# Fitting an antibody to a helical surface on a Roadblock/LAMTOR2 protein

A helical surface poses a chemical puzzle. Most of its backbone hydrogen bonds are already taken, so a binder must work largely with side chains, and at this site greasy ones sit beside charged ones. How can an antibody cover the former without stranding the latter away from water?

The target is a Roadblock/LAMTOR2 domain-containing protein from the Microgenomates group. All structures and binding outcomes here are computational estimates, and none has been measured.

Target sequence: MDNQPQPNQYQQVLTDLIKKQMVMLGPNVALGQARKVAGLTVSDDGTVSSISGDPQAVLSAVAKQYMALSGAIAQMTLESIIAKYPGIKI

Starting antibody Fv: VH: EVQLVQSGAEVKKPGSSVKVSCKASGGSFSTDINSWVRQAPGQGLEWMGGIILFFDIINYAQKFQGRVTITADESTSTAYMELSSLRSEDTAVYYCARFPFFYVNNGDNVNSWGQGTLVTVSS VL: NFMLTQPHSVSESPGKTVTISCTRSSGSFDKLSVYWYQQRPGSAPTTVIYRNNKRPSGVPDRFSGSIDSSSNSASLTISGLKTEDEADYYCQSADERSFYVVFGGGTKLTVL

Co-folded model of the target and the binder:
């Protein structure tokens, strides 16, 4: 089994992160922050449909957006994402 | 295992500044909280402030706001603390400490402490 | 911000159990936010408990940590006391943003 992240895994990671933030912050706020990140296409239900450019850089940018808005909530969510997806780094 | 090595002891005059360095080896330098804690003789631990370089987060304890500057250089894995307008009551051992921001898998990143830097402020 | 209050000193005989308290003045302890440090004279602090109740590698299991929500306090418990446990002990926590650190005043443990 491959433990290193694959390109489609970043879509899953980002979808999971965004949906968790939607639960904690509400959909409008969480989607608003995600949609500020260039190269990320996210639907109204929080599903990431495409990533253009470096997916690691997109994940890092989304992490920074949520940390800037709500540090404690973002910290908790990012920690759970890192634990769930081996090999993912921000 | 994270190791933190600090710059050597300093003797300073009142009104001057001191800059203490802390070089980290291992760990996640940019995402950890790089903190500074001091201990005056016979006293307890006192948090001065910290930096999380990745998120551009810098916080100072209110007591030191305006006198302390904390910076970090990711390329050398080195954090710095500068304390200005020194007074005799600033005589203390100054510790750098790394507090993990994310605790994941094995907890290999527990809070780590440097060896301390004695700063003596005397006329 | 909040304060953490510890007793100034505690003492107990070798082989017995001691508990050092750490009471938070406002807000609740985060579920994973309490840390305990041991400091022997002339030495840097070392971590004996992280995230409320976890032990770093090399710390004996006679060291344990707990949280009591009803009293808004954390406790470090050391069983089977040894003379080498004589030290200062500090609790530490962060505010709700988890990057703003507060230390307790410290507790001197004497092993008689």
């Amino acid at each position: 089994m491959d433990n290193q992240p694959q390109p489609n895994q970043y879509q899953q990671v980002l979808t999971d992160l965004i949906k968790k933030q939607m639960v904690m912050l509400g959909p409008n706020v969480a989607l608003g922050q995600a949609r500020k990140v260039a190269g990320l296409t996210v639907s109204d239900d929080g599903t990431v449909s495409s990533i253009s450019g470096d997916p690691q850089a997109v994940l890092s940018a989304v992490a920074k957006q949520y940390m800037a808005l709500s540090g404690a909530i973002a910290q908790m969510t990012l920690e759970s994402i890192i634990a769930k997806y081996p090999g993912i780094k921000i | 295992e994270v190791q933190l090595v600090q710059s050597g002891a300093e003797v300073k005059k009142p009104g001057s500044s001191v800059k203490v360095s802390c070089k980290a080896s291992g760990g996640s330098f940019s995402t950890d909280i790089n903190s500074w804690v001091r201990q005056a003789p016979g006293q307890g631990l006192e948090w001065m402030g910290g930096i999380i370089l990745f998120f551009d987060i810098i916080n100072y304890a209110q007591k030191f706001q305006g006198r302390v500057t904390i910076t970090a250089d990711e390329s050398t894995s080195t954090a710095y603390m500068e304390l200005s307008s020194l007074r005799s009551e600033d005589t203390a051992v100054y510790y750098c400490a790394r507090f993990p921001f994310f605790y994941v898998n094995n907890g290999d990143n527990v809070n780590s402490w440097g060896q301390g830097t004695l700063v003596t402020v005397s006329s | 911000n909040f304060m953490l209050t510890q007793p100034h000193s505690v003492s107990e005989s070798p082989g017995k159990t001691v508990t050092i308290s750490c009471t938070r003045s406002s807000g609740s302890f985060d579920k994973l936010s309490v840390y305990w440090y041991q400091q022997r004279p002339g030495s840097a602090p070392t971590t004996v408990i992280y995230r409320n109740n976890k032990r770093p590698s090399g710390v004996p299991d006679r060291f344990s940590g707990s949280i009591d929500s009803s009293s808004n306090s954390a406790s470090l418990t050391i069983s089977g006391l040894k003379t080498e446990d004589e030290a200062d002990y500090y609790c530490q926590s962060a505010d709700e943003r988890s990057f703003y650190v507060v230390f307790g005043g410290g507790t001197k443990l004497t092993v008689l």

Antibody residues are marked VH or VL, with sequential numbering along each chain. At the start, VH F54 and F55 in CDR-H2 lie against target S60, K64, M67 and I90. VH residues 101 to 104 in CDR-H3 reach from target M67 to I82, and VL R51 forms a salt bridge with target E79. Each trial alters the best design so far, the incumbent, and is judged against it.

1. Does VL A94Y sacrifice binding strength? No, predicted strength improves, and this becomes the incumbent. The CDR-L3 alanine has no lasting contact, while tyrosine just reaches target Q75. Nearby, VL E96 gains a backbone hydrogen bond with target A72, and VL F99 settles against G71 and Q75. The larger residue may help mainly by positioning its loop.

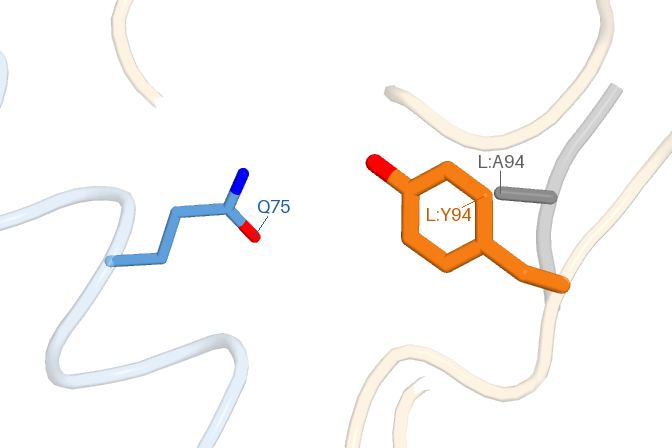
VL A94Y near target Q75, with the old side chain gray, the new one orange and target residues blue. Dashes in these pictures mark polar contacts in a single prediction; the text counts only contacts that most of the models share.

2. Do VH I57L and F101Y strengthen or weaken the complex? They weaken it greatly in the prediction, leaving no reliable pose. In the incumbent, VH I57 grazes target M67, while VH F101 rests on M67 and Q75 and hydrogen-bonds to Q75 through its backbone. An added hydroxyl could be costly to bury there, but either swap may be responsible.

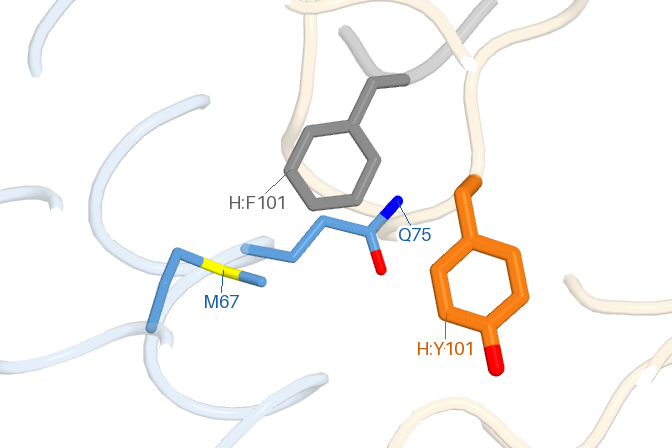
VH F101Y with target M67 and Q75, the variant laid onto the earlier design's pose.

3. Are VH F54L and V104G neutral for binding? No, they are predicted to be very detrimental, and the antibody cannot be placed with confidence. VH F54 normally covers target S60, K64 and I90, and VH V104 meets I82 and A83. Both swaps remove nonpolar surface, and glycine may also loosen CDR-H3.

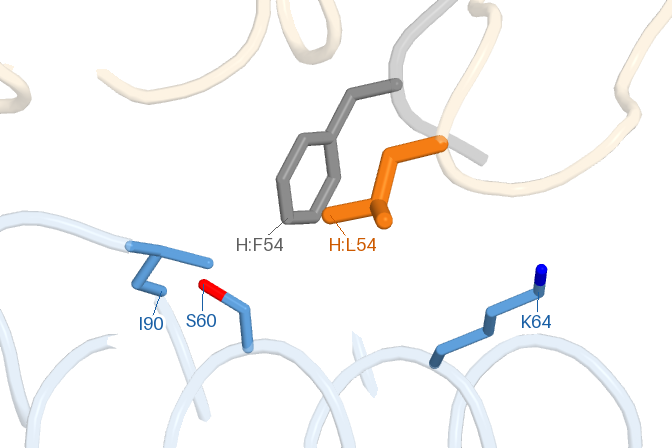
VH F54L beside target S60, K64 and I90.

4. Do VL L32S and E96L reduce binding? Yes, predicted binding falls sharply. VL L32 has no steady partner, whereas VL E96 lies against target A72 and bonds to it backbone to backbone. Leucine could make that bond too, and with no trustworthy pose for the variant, the contacts leave the loss unexplained.

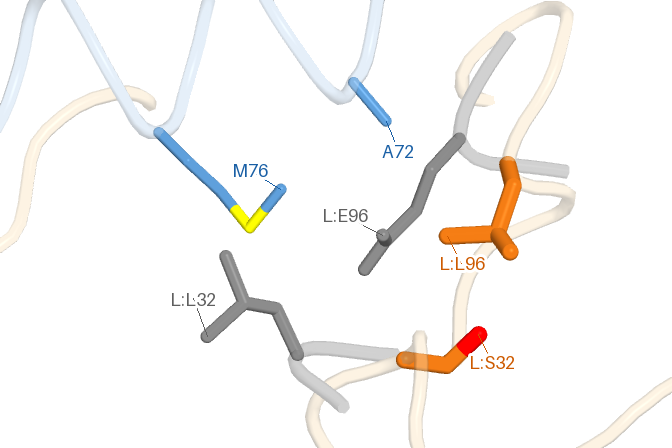
VL E96L and L32S with target A72 and M76.

5. Is binding increased, decreased or unchanged by VH F101H? Decreased, according to the prediction. The antibody adopts a different pose, where histidine only skims target I73, in place of phenylalanine's packing on M67 and Q75 and its backbone bond. This lone swap suggests that a smaller, more polar ring suits the methionine's neighborhood poorly.

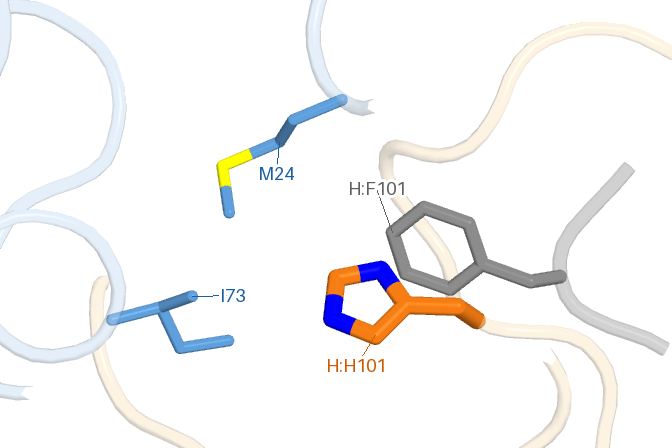
VH F101H with target M24 and I73, the old binder laid onto the new pose.

6. Do VH V104R and VL E96S sacrifice binding strength? No, computed strength improves, and both are carried forward. Arginine gives up target A83, keeps I82 and hydrogen-bonds to the backbone of I90, as suits a long carbon stem with a polar tip. Serine shifts its packing from target A72 to G71 while still bonding to the A72 backbone. VL Y94 gains a hydrogen bond to target Q75 as VL F99 leaves that residue. Neither swap can claim the credit alone.

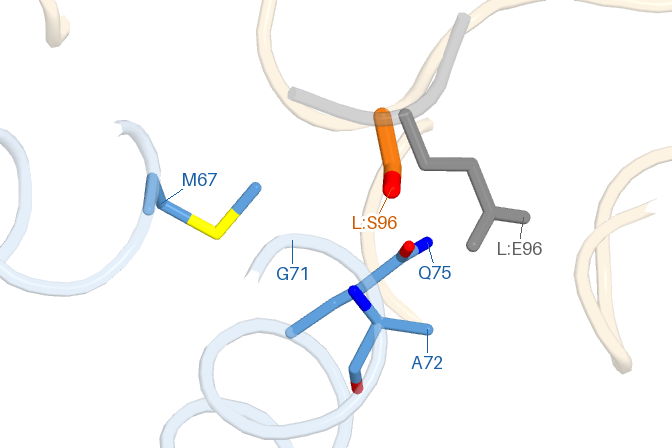
VL E96S with target M67, G71, A72 and Q75, the old binder laid onto the new pose.

7. Do VL K31I and R97E strengthen or weaken the complex? They strengthen the modelled complex, making a new incumbent. Lysine has no stable contact, but isoleucine rests on target A72, a natural nonpolar match. Arginine's faint contact along target M67 to G71 shrinks to G71 alone with glutamate, and VH F55 picks up L78. The added packing may explain the gain, though the swaps are not separated here.

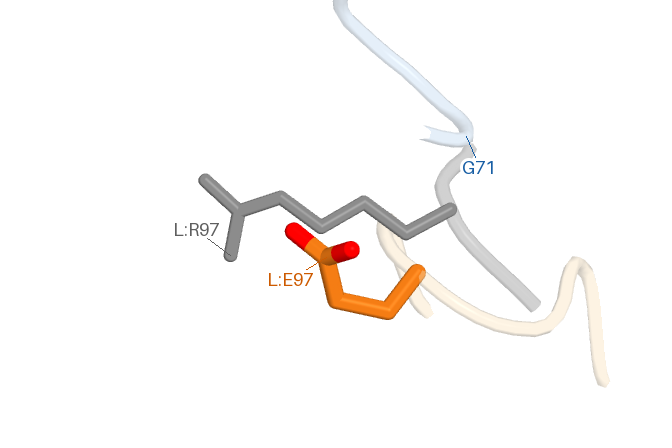
VL R97E near target G71, the old binder laid onto the new pose.

8. Are VH Y103V and VL E97S neutral changes? No, the predicted damage is large. Valine retains the backbone bond to target E79 but loses tyrosine's packing there, and serine drops a faint contact with G71. VH F54, VH F55 and VL L32 gain contacts, yet VH F55 leaves target L78, VL F99 leaves G71, and VL S96 loses its backbone bond with A72. Keeping the bond to E79 appears insufficient to preserve the fit.

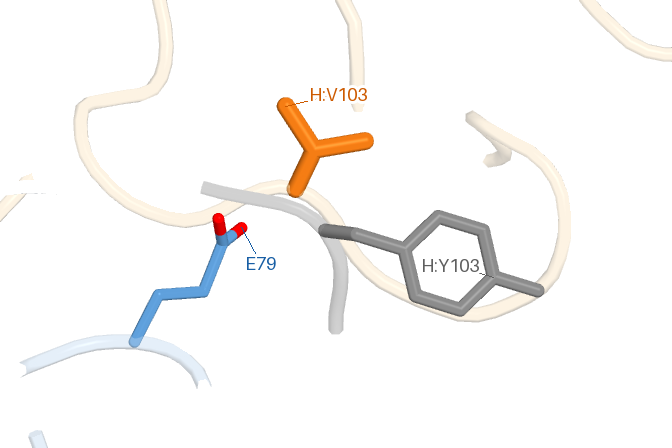
VH Y103V beside target E79.

9. Does VH F55W reduce binding? Yes, predicted binding drops steeply, and no dependable pose remains. Phenylalanine sits among target A63, K64, M67 and L78. Tryptophan is also aromatic and hydrophobic, so the loss suggests that this spot selects for a particular size and shape.

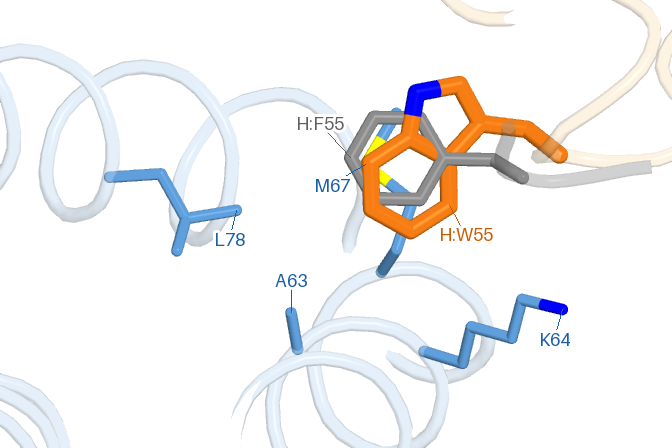
VH F55W among target A63, K64, M67 and L78.

10. Do VL L32N and E97S leave binding increased, decreased or unchanged? About unchanged in the prediction, so the incumbent stays. Only glancing contacts disappear, leucine's with target Q75 and glutamate's with G71. That VL E97S is tolerated here makes VH Y103V the likelier cause of the loss in trial 8.

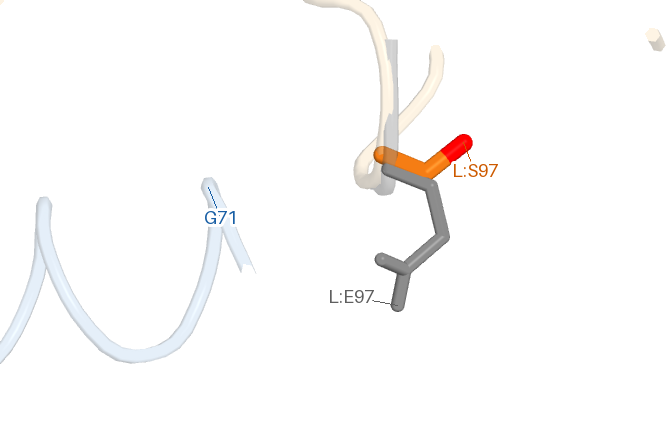
VL E97S near target G71.

11. Do VH F55L and Y103N sacrifice binding strength? Yes, a great deal of predicted strength goes, along with any convincing pose. One swap removes the ring lying among target A63, K64, M67 and L78, and the other removes the ring against E79. The smaller replacements probably cover these surfaces poorly, though their shares of the loss are unknown.

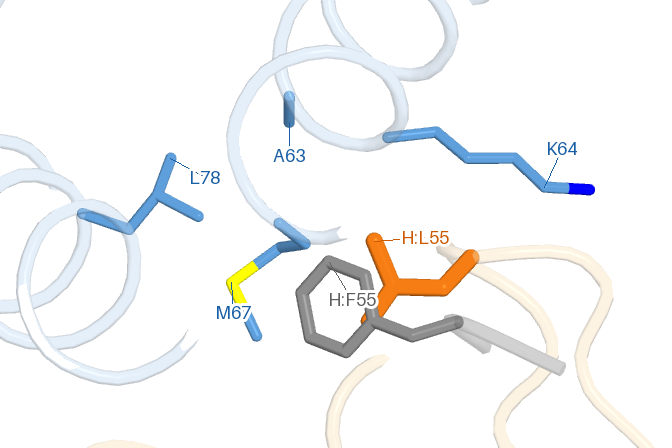
VH F55L among target A63, K64, M67 and L78.

12. Does VL E97R strengthen or weaken the complex? It does neither appreciably in the model, and is not kept. Glutamate brushes target G71, while arginine hydrogen-bonds to the L69 backbone, and CDR-H2 gains contacts with A63 and K64. However, VH F55 loses target L78, and CDR-L3 loses its A72 backbone bond and VL F99's packing on G71. The gains and losses seem to cancel.

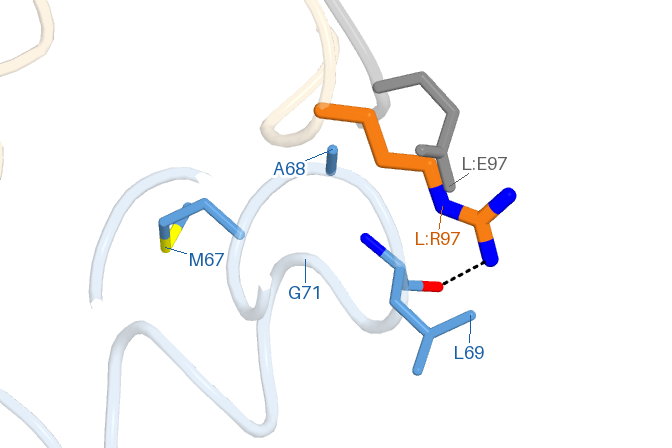
VL E97R with target M67, A68, L69 and G71, the old binder laid onto the new pose.

13. Is VH F55Q neutral as far as binding goes? No, it is computed to be severely detrimental, with no credible placement. Glutamine offers a polar amide where phenylalanine meets target A63, K64, M67 and L78. Together with the tryptophan and leucine variants, this suggests a need for both nonpolar character and phenylalanine's shape.

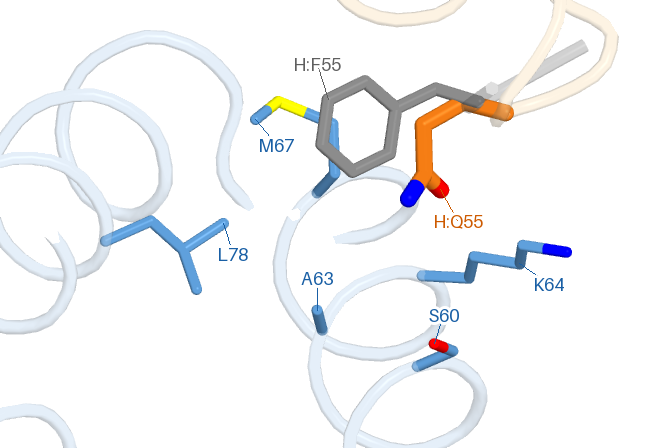
VH F55Q with target S60, A63, K64, M67 and L78, the variant laid onto the earlier design's pose.

14. Does VH F54N reduce binding? Yes, expected binding is far weaker, and the pose becomes uncertain. The incumbent's ring spans target S60 on a helix and I90 at the end of the chain. Asparagine is probably too short and polar to do the same.

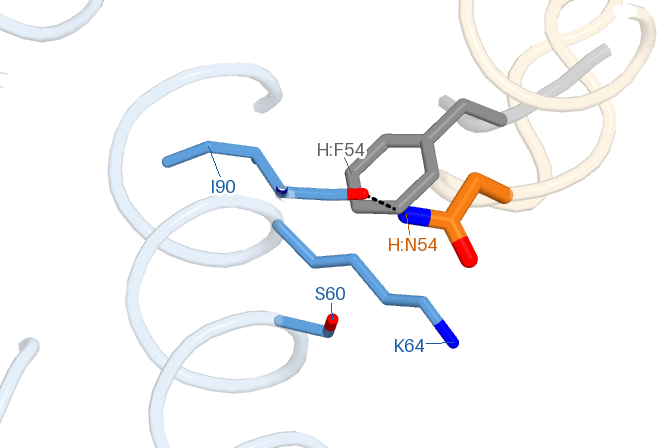
VH F54N beside target S60, K64 and I90.

15. Is binding increased, decreased or unchanged with VH F54L and I57F? Greatly decreased in the prediction, with no reliable pose. The swaps take a ring away from target S60 and I90 and add one where isoleucine merely grazes M67. An aromatic residue elsewhere in CDR-H2 apparently does not compensate, and it may do harm itself.

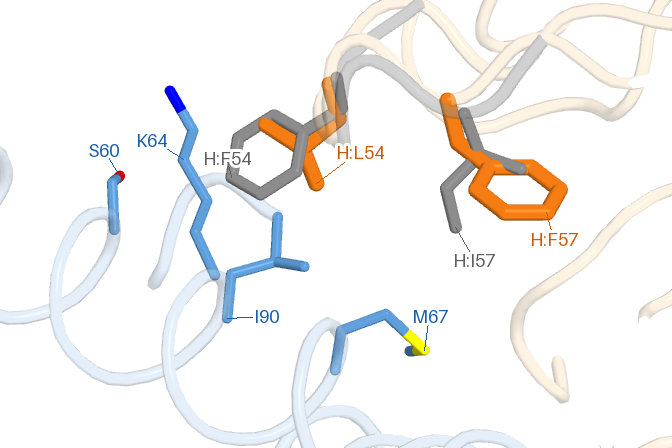
VH F54L and I57F with target S60, K64, M67 and I90, the variant laid onto the earlier design's pose.

16. Do VH I57T and VL E97R sacrifice binding strength? No, predicted strength improves, and both enter the incumbent. Threonine skims target K64 instead of M67, and arginine brushes M67 through G71. VH F54 gains target A63, VH F55 makes a backbone bond to K64, and VL S96 meets G71, while the contacts lost in trial 12 go again. Since VL E97R alone is neutral, VH I57T seems to tip the balance, perhaps because a smaller, polar neighbor lets CDR-H2 settle.

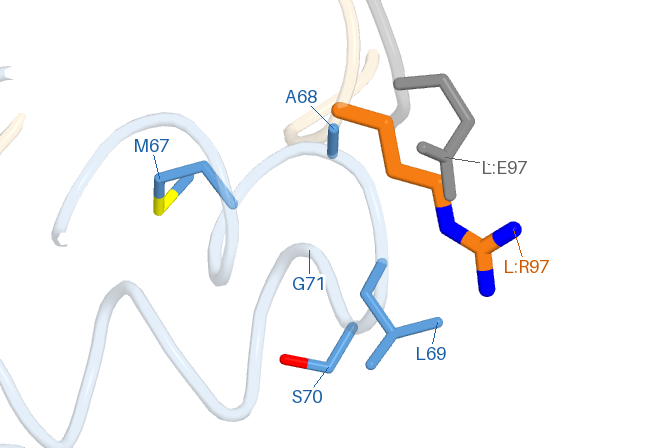
VL E97R along target M67 to G71, the old binder laid onto the new pose.

17. Do VH T31S and F54L strengthen or weaken the complex? They weaken it in the model. In CDR-H1, serine trades threonine's packing on target I90 for a hydrogen bond to its backbone. Leucine keeps I90 but loses S60 and A63. Reduced coverage would fit the other losses involving VH F54, although leucine is never tested there alone.

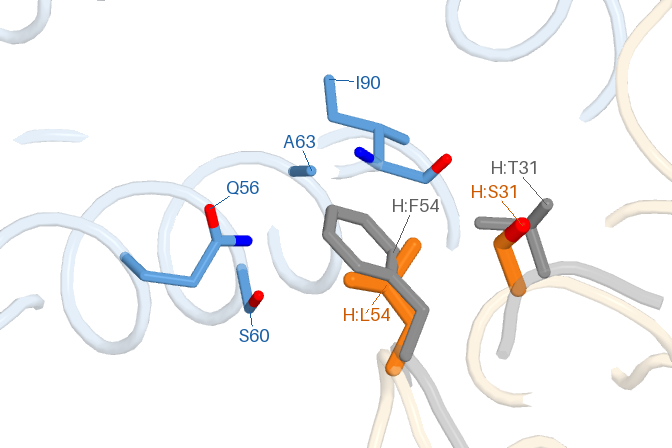
VH F54L and T31S with target Q56, S60, A63 and I90.

18. Are VH F102M and Y103N neutral for binding? No, predicted binding is far worse, and no secure pose emerges. VH F102 lies against target Q75, L78, E79, I82 and I90, while VH Y103 holds E79. Flexible methionine and small asparagine probably cannot reproduce those flat surfaces, but their effects cannot be separated.

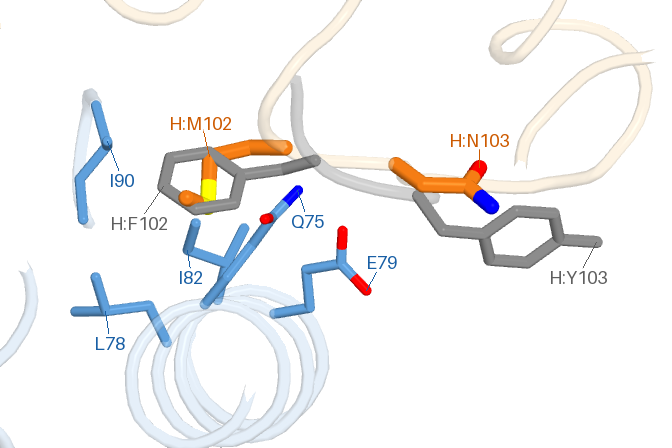
VH F102M and Y103N with target Q75, L78, E79, I82 and I90.

The best design in the series comes from trial 16. It carries VH I57T and V104R with VL K31I, A94Y and E96S, while VL 97 is back to its starting arginine. Its predicted binding ranks far above the start's, and its interface is modelled with confidence.

Final sequence: VH: EVQLVQSGAEVKKPGSSVKVSCKASGGSFSTDINSWVRQAPGQGLEWMGGIILFFDTINYAQKFQGRVTITADESTSTAYMELSSLRSEDTAVYYCARFPFFYRNNGDNVNSWGQGTLVTVSS VL: NFMLTQPHSVSESPGKTVTISCTRSSGSFDILSVYWYQQRPGSAPTTVIYRNNKRPSGVPDRFSGSIDSSSNSASLTISGLKTEDEADYYCQSYDSRSFYVVFGGGTKLTVL

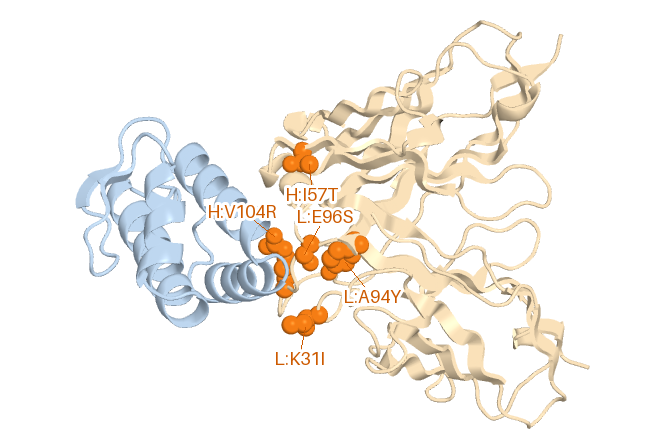
The whole final complex, with the target pale blue, the binder pale orange and side chains that differ from the start as orange spheres.

What does this target want from a binder? The predictions favor an aromatic core: VH F54 across target S60, A63 and I90, VH F55 against A63, K64 and M67, and VH F101 on M67 and Q75. Single swaps support each of those phenylalanines. VH F102 and Y103 extend the core around target E79, though their evidence comes from paired swaps.

Around this core, the favored design matches charges, VL R51 with target E79 and VH framework E74 with K89. VH R104 combines packing on target I82 with a bond to the I90 backbone, VL Y94 and S96 offer hydrogen bonds to Q75, and nonpolar VL I31 ends up against M76. A small polar residue suits VH 57, while VL 97 tolerates either charge.

The predictions argue against shrinking or enlarging the core rings, or making them more polar. They favor keeping that core and tuning its edges, judging each new hydrogen bond against whatever packing is lost with it.